Engineer: A leucine sits among charged residues on a helix of our target, a Pseudomonas ferredoxin, and the starting nanobody lies against it.

The target sequence is: MTATTPKRRRGRVAEDEIQSKPEWSQIPEHTRHVMLCTGPRCVQRGALPLWKVLRRELLVANRIETTDGVLLTRSHCQFPCNLGPVLTVYPDRCWYRVANAEDAQRLVREHLIEGQPVPDLLLNGQVS

The starting nanobody is: QVQLVESGGALVQPGGSLRLSCAASGFPFSDYVYRWYRQAPGKEREWVAGMASDRSTISYEDSVKGRFTISRDDARNTVYLQMNSLKPEDTAVYYCNVYIDRNYWGQGTQVTVSS

The predicted pose of the binder on its target:
Amino acid sequence: MTATTPKRRRGRVAEDEIQSKPEWSQIPEHTRHVMLCTGPRCVQRGALPLWKVLRRELLVANRIETTDGVLLTRSHCQFPCNLGPVLTVYPDRCWYRVANAEDAQRLVREHLIEGQPVPDLLLNGQVS
Amino acid sequence: QVQLVESGGALVQPGGSLRLSCAASGFPFSDYVYRWYRQAPGKEREWVAGMASDRSTISYEDSVKGRFTISRDDARNTVYLQMNSLKPEDTAVYYCNVYIDRNYWGQGTQVTVSS
């Protein structure tokens, strides 16, 4: 056995090196799947702080992984990257530009809690 | 070790008031979302109220709006639930909750509203 630890890469590792928890074997309850892009171009436009804002607002209102709530996921590129940070809401099929914390708070309050899409943040119909 | 300890539950008559307390220890108190839940016999635990760390966002379940108030005292590391105009339907074990890397719960405190 070599004295050096193998270089860790993205990809497959030995099964006993894989972290696991029982809750990672479950698909959380939700009515909407909300995906915030944290791919390179959206991160350059400030996406990472928005994740914390979204999660906090949803936790306060008991909307994280609940029957009437949200599965909140960080995703890679979802297009349209030049108009990012991009956030999508399913099954509503809404693409949003979420530029700052205020936009994130409006999205949570108006769409994710009150059920009303936020038209001025929508990208649907603005791209060709 | 994360600990939440609820207190203040009692037997009260309809229309009465109670204040529940949730003492937190074993973690930095100020940066987290705190919530209250309740569970009546034979029912699932249900959310009652939540409060962001900076008090900027507060939310209540519809049936308690205007009657219950969530608050916090950072000097005492304590979260409160002020319950006014209590109804028999509010009878339940009340639980304090904090989300850190997962949900943490207290042991619960019994509230009984009965004439």

How do they meet?

Analyst: Every structure and effect here is a prediction, with no binding measurement behind it. Numbering runs sequentially along each chain, without an antibody scheme. That leucine is the target's L59, on a helix with R55, R56, E57, V60 and A61. The binder's V33, R35 and Y99 surround it, CDR2 lies along R56, E57 and V60, and framework residues Y37 and W47 reach the target's loop residue N62.

Engineer: The first trial is R35→E, in the binder's CDR1. What happens?

Analyst: It is predicted to be severely damaging. The arginine packs against the target's L59 and hydrogen-bonds to its backbone, whereas the variant finds no reliable pose. Glutamate is shorter and cannot donate a hydrogen bond to a backbone carbonyl, a likely cause.

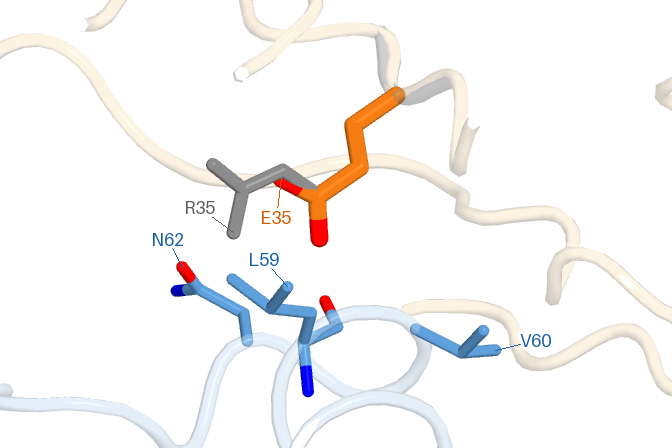
R35→E laid onto the earlier pose near target L59, V60 and N62, with the old side chain gray, the new one orange and target residues blue. Throughout, dashed lines are the polar contacts of just the one model drawn; a bond that most other predictions lack is treated as absent in the text.

Engineer: What about S53→D together with T57→S, both in CDR2?

Analyst: Predicted affinity increases, and this becomes the current lead. Position 53 goes from no steady contact to grazing the target's K52 and R56, whose positive charges should suit aspartate. S57 keeps threonine's hydrogen bond to target E57 and its packing on V60, though it stops packing on E57. The binder's R102 also gains a salt bridge to target E23. Neither change can be credited alone.

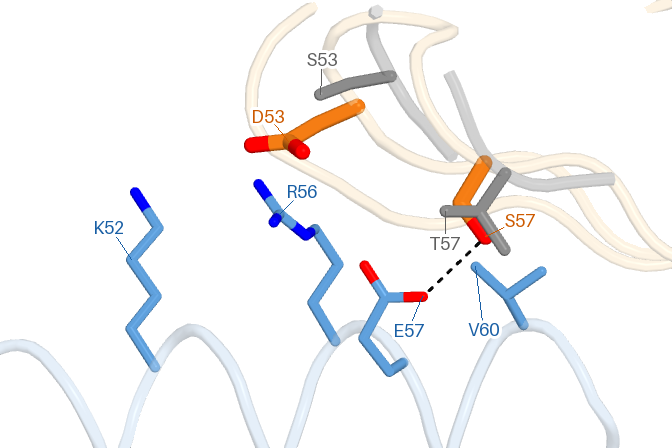
S53→D and T57→S with target K52, R56, E57 and V60.

Engineer: And G50→I, also in CDR2?

Analyst: It ranks far worse than the current lead. Glycine only brushes the target's V60, and with isoleucine the complex cannot be placed with confidence. There is probably no room for a branched side chain.

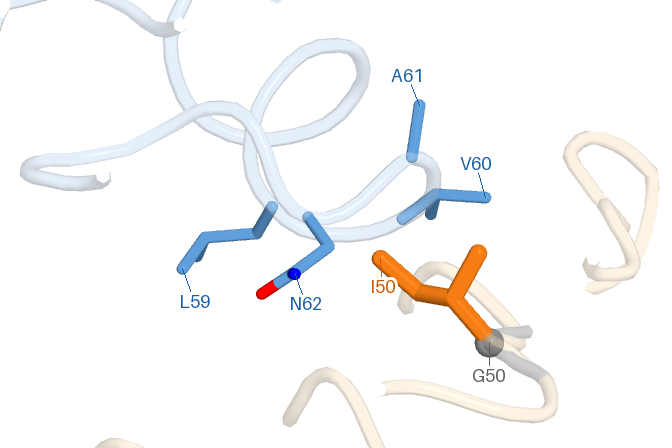
G50→I laid onto the earlier pose near target L59, V60, A61 and N62.

Engineer: How does V33→L do in CDR1?

Analyst: The modelled interaction gets weaker. Leucine touches the target's L59 and V60 just as valine does, but other contacts go: binder R35 stops packing on L59, D101 loses a salt bridge to target K21, and R102 stops packing on target E23. The longer side chain may nudge the binder out of place.

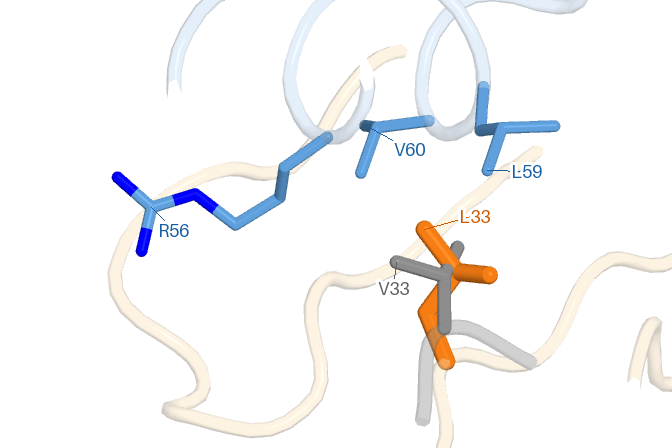
V33→L with target R56, L59 and V60.

Engineer: Then V33→H?

Analyst: This is expected to reduce affinity. Histidine packs on the target's R56 and L59, giving up V60. The binder's W47 gains a hydrogen bond to the V60 backbone, but S57 no longer packs on that residue. A polar ring seems a poorer match than valine for this hydrophobic spot.

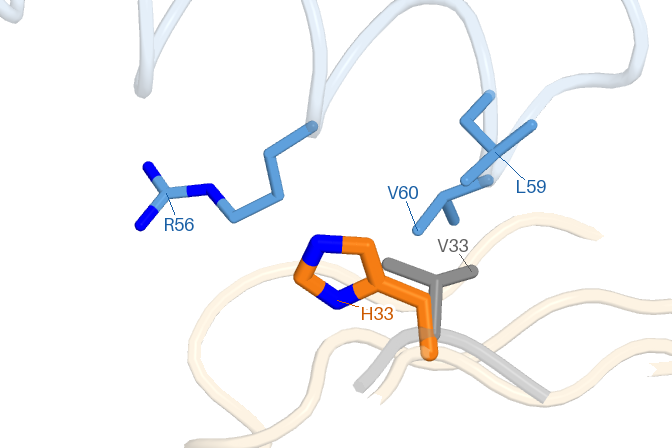
V33→H with target R56, L59 and V60.

Engineer: What does Y99→F do in CDR3?

Analyst: Predicted affinity decreases. In the current lead, tyrosine packs on the target's R55 and L59, while phenylalanine keeps only L59. Binder R35 gains a hydrogen bond to target N62, but the S57 contact with V60, the D101 salt bridge to K21 and the R102 packing on E23 all disappear. The hydroxyl may help position the ring and its loop in these polar surroundings.

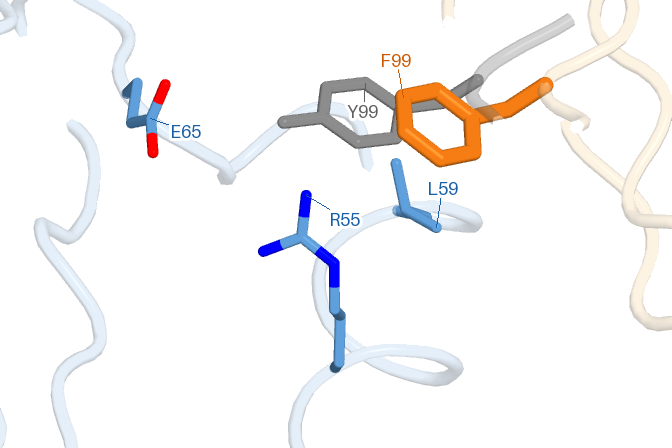
Y99→F with target R55, L59 and E65.

Engineer: Back in CDR1, what about V33→W?

Analyst: The variant ranks far worse. Valine's contacts with the target's L59 and V60 give way to no dependable pose at all. Leucine, histidine and tryptophan are all larger than valine, which suggests that space here is limited.

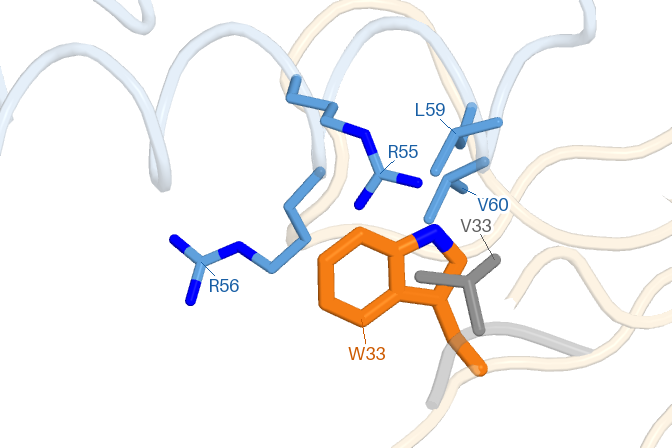
V33→W laid onto the earlier pose near target R55, R56, L59 and V60.

Engineer: Suppose G50→F in CDR2 comes with D101→Q in CDR3?

Analyst: The pair is predicted to be highly damaging, and no convincing complex emerges. Binder D101 packs against the target's K21 and forms a salt bridge that neutral glutamine cannot make. Phenylalanine adds bulk where glycine just grazes target V60. Crowding would agree with the isoleucine trial, but the two effects cannot be separated.

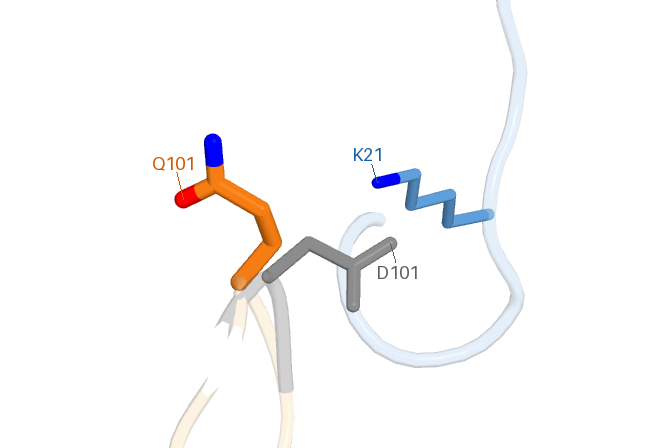
D101→Q laid onto the earlier pose near target K21.

Engineer: And S56→D, in the binder's CDR2?

Analyst: It ranks worse. Serine lightly touches the target's R56, but aspartate makes no lasting contact, despite the opposite charge. The binder's R35 also loses its hydrogen bond to the target's L59 backbone. The local contacts do not explain that distant loss.

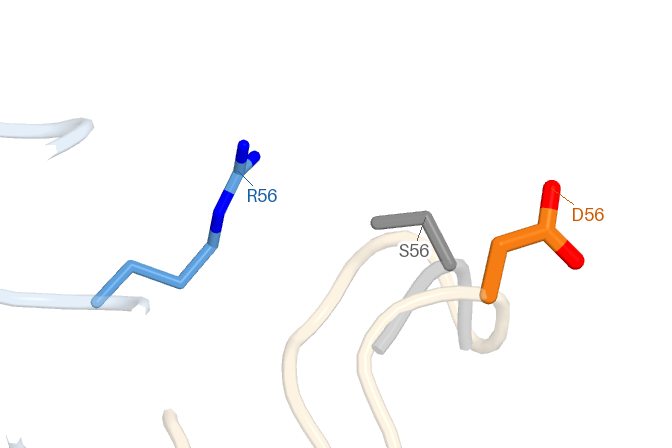
Binder S56→D with target R56.

Engineer: What comes of A52→G in the same loop?

Analyst: It is predicted to be advantageous, and joins the current lead. Alanine packs on the target's R56, while glycine only skims R56 and V60. However, binder D54 and S57 now pack on R56, so removing the methyl group may let the loop settle around that arginine. The gain comes even though S57 leaves V60 and D54 approaches the like-charged target E57.

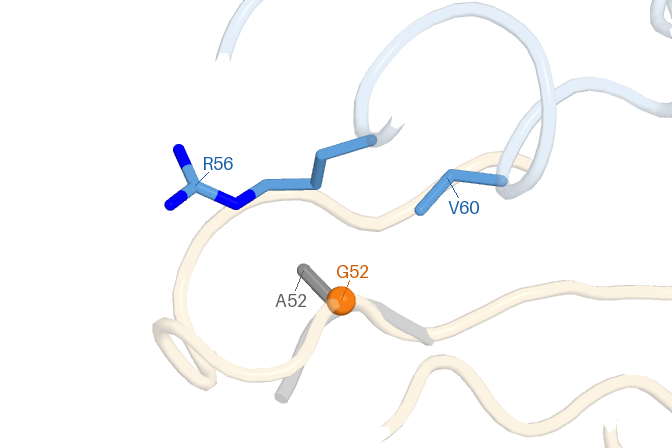
A52→G with target R56 and V60.

Engineer: How about R35→A?

Analyst: Predicted affinity decreases sharply. Alanine has no steady contact with the target, so both the packing on L59 and the hydrogen bond to its backbone vanish. Binder Y37 stops packing on target N62, and S57 shifts from R56 back to V60. Taken with the glutamate trial, this suggests that arginine's reach and donor groups matter, beyond merely avoiding a negative charge.

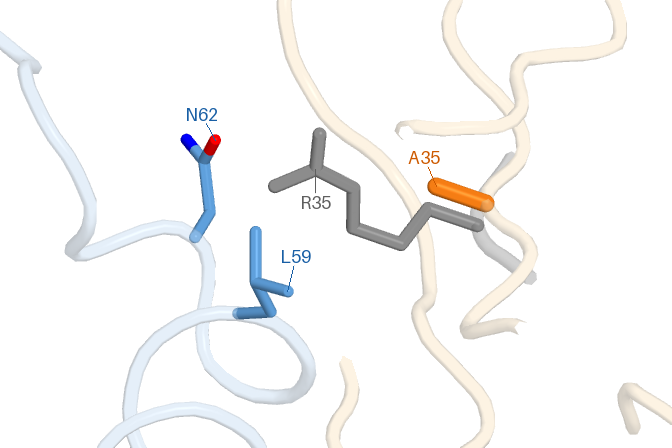
R35→A with target L59 and N62.

Engineer: What is the outcome of S57→D in CDR2?

Analyst: The modelled interaction gets much weaker. The binder's serine packs on target R56 and hydrogen-bonds to target E57, while the aspartate variant has no trustworthy pose. Replacing a hydroxyl with a carboxylate beside that glutamate probably turns attraction into repulsion.

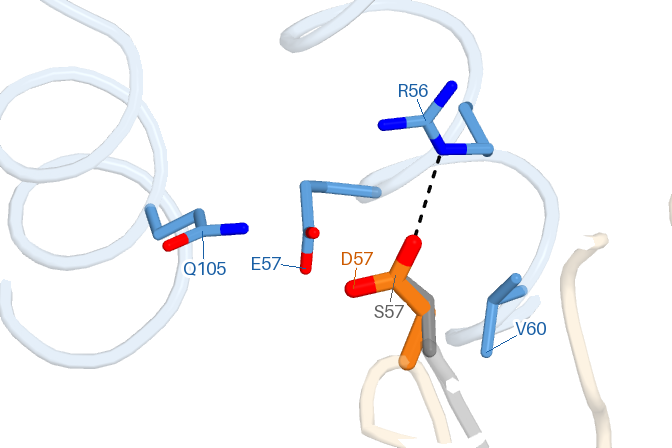
Binder S57→D laid onto the earlier pose near target R56, E57 and V60.

Engineer: And S57→K combined with Y99→N?

Analyst: Together they are expected to reduce affinity greatly. Lysine packs on the target's E57 and forms a salt bridge, but drops serine's contact with R56. Asparagine hydrogen-bonds to target R55 in place of packing on it, and still touches L59. Although binder R102 gains contact with target W24, R35 loses its bond to the L59 backbone, and Y37 and W47 stop packing on N62 and A61, respectively. The new polar pairs apparently cannot offset those losses, and either change could be responsible.

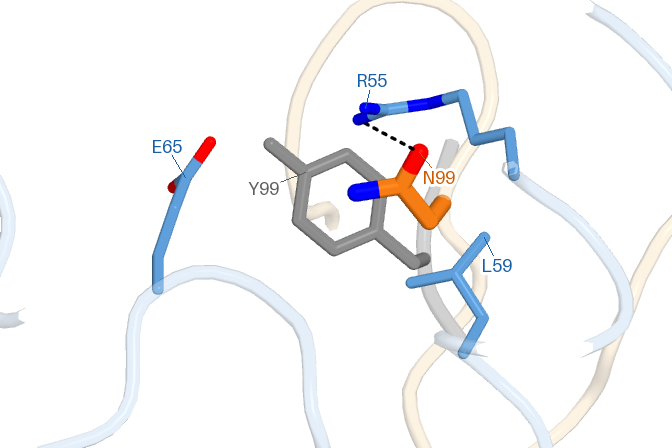
Y99→N with target R55, L59 and E65.

Engineer: What about G50→P with Y99→G?

Analyst: That combination ranks far worse, and its pose is uncertain. Glycine at 99 removes the ring that lies on the target's R55 and L59. Proline at 50 constrains the backbone where glycine sits close to target V60. Either could disrupt the fit.

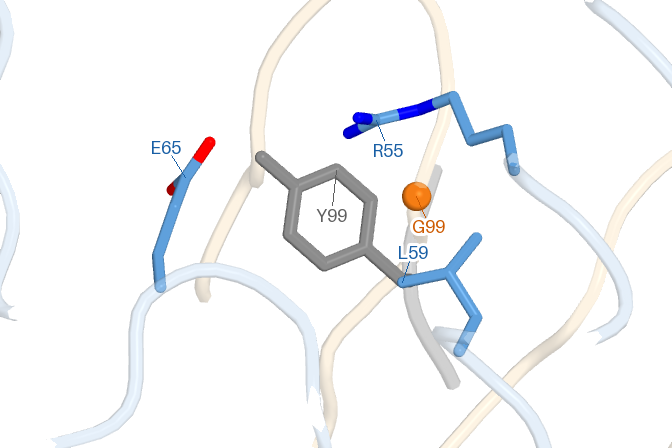
Y99→G with target R55, L59 and E65.

Engineer: How does S57→E fare?

Analyst: It is predicted to be very damaging. Serine's contacts with the target's R56 and E57 are replaced by no credible binding arrangement. As with aspartate, repulsion from the target's glutamate is a plausible reason, and the extra length brings no rescue.

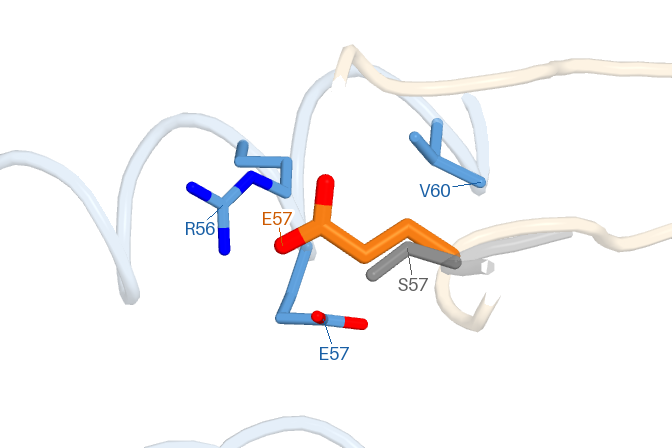
Binder S57→E laid onto the earlier pose near target R56, E57 and V60.

Engineer: And G52→D?

Analyst: Predicted affinity decreases steeply. Glycine just reaches the target's R56 and V60, and with aspartate no pose is well supported. The arginine might seem an inviting partner, but glycine already outranks alanine here, so a larger, charged group probably does not fit.

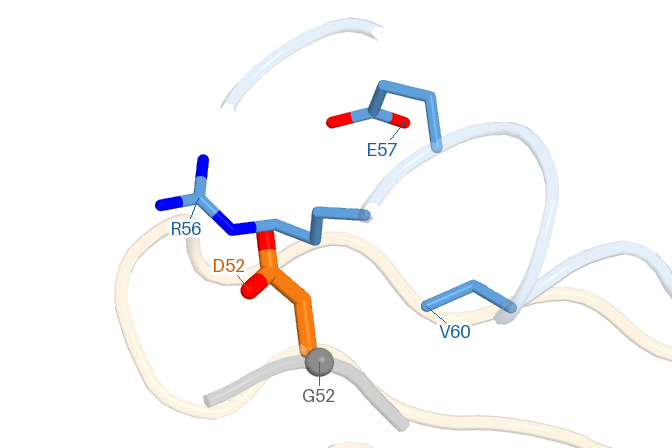
G52→D laid onto the earlier pose near target R56, E57 and V60.

Engineer: What does R102→I do in CDR3?

Analyst: The modelled interaction gets stronger, making this the current lead. Arginine's salt bridge to the target's E23 goes, but isoleucine still packs on E23 and adds K21. Binder D101 gains a backbone hydrogen bond to target W24, and Y99 trades R55 for the target's I64 and E65. Isoleucine may suit the nonpolar stems of the charged side chains and let CDR3 seat better.

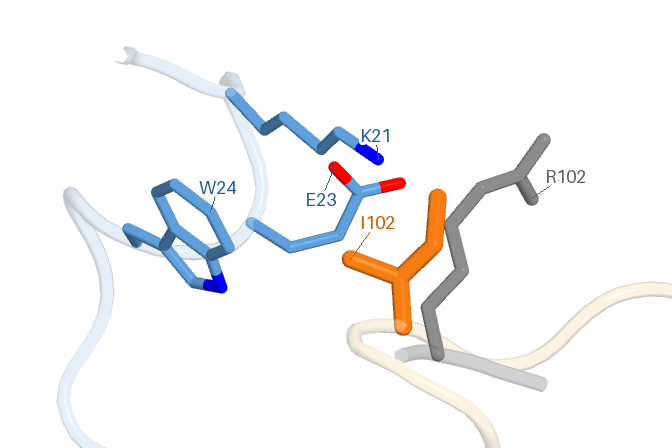
R102→I with target K21, E23 and W24.

Engineer: Which design is best overall?

Analyst: The one carrying A52→G, S53→D, T57→S and R102→I. It ranks far better than the start, and its interface is predicted with confidence.

Its sequence is: QVQLVESGGALVQPGGSLRLSCAASGFPFSDYVYRWYRQAPGKEREWVAGMGDDRSSISYEDSVKGRFTISRDDARNTVYLQMNSLKPEDTAVYYCNVYIDINYWGQGTQVTVSS

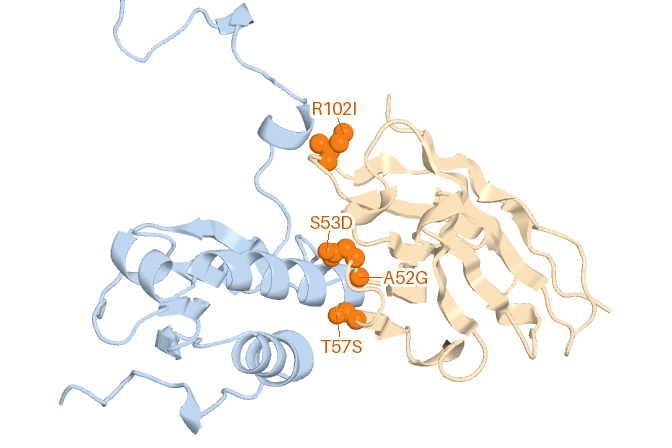
The whole final complex, with the target pale blue, the binder pale orange and side chains that differ from the start as orange spheres.

Engineer: So what does this target want from a binder?

Analyst: The predictions favor a close fit around the target's L59 and V60: a compact valine at binder position 33, arginine at 35 to bond with the L59 backbone, and tyrosine at 99, which finally also hydrogen-bonds to target E65. Binder Y37, W47 and S59 cover the stretch from V60 to N62, though no trial changes them.

In CDR2, they favor glycine at 50 and 52, and a small hydroxyl side chain at 57 facing the target's E57. In the final model, binder D53 forms salt bridges with target K52 and R56, and D54 with R56. In CDR3, D101 pairs with target K21, Y104 hydrogen-bonds to it, and isoleucine is preferred over arginine at 102.

The predictions argue against added bulk at binder positions 33, 50 and 52, acids at 35, 52, 56 and 57, and removing the arginine at 35 or the hydroxyl at 99. An added salt bridge is not expected to be enough if the contacts around the target's L59 loosen.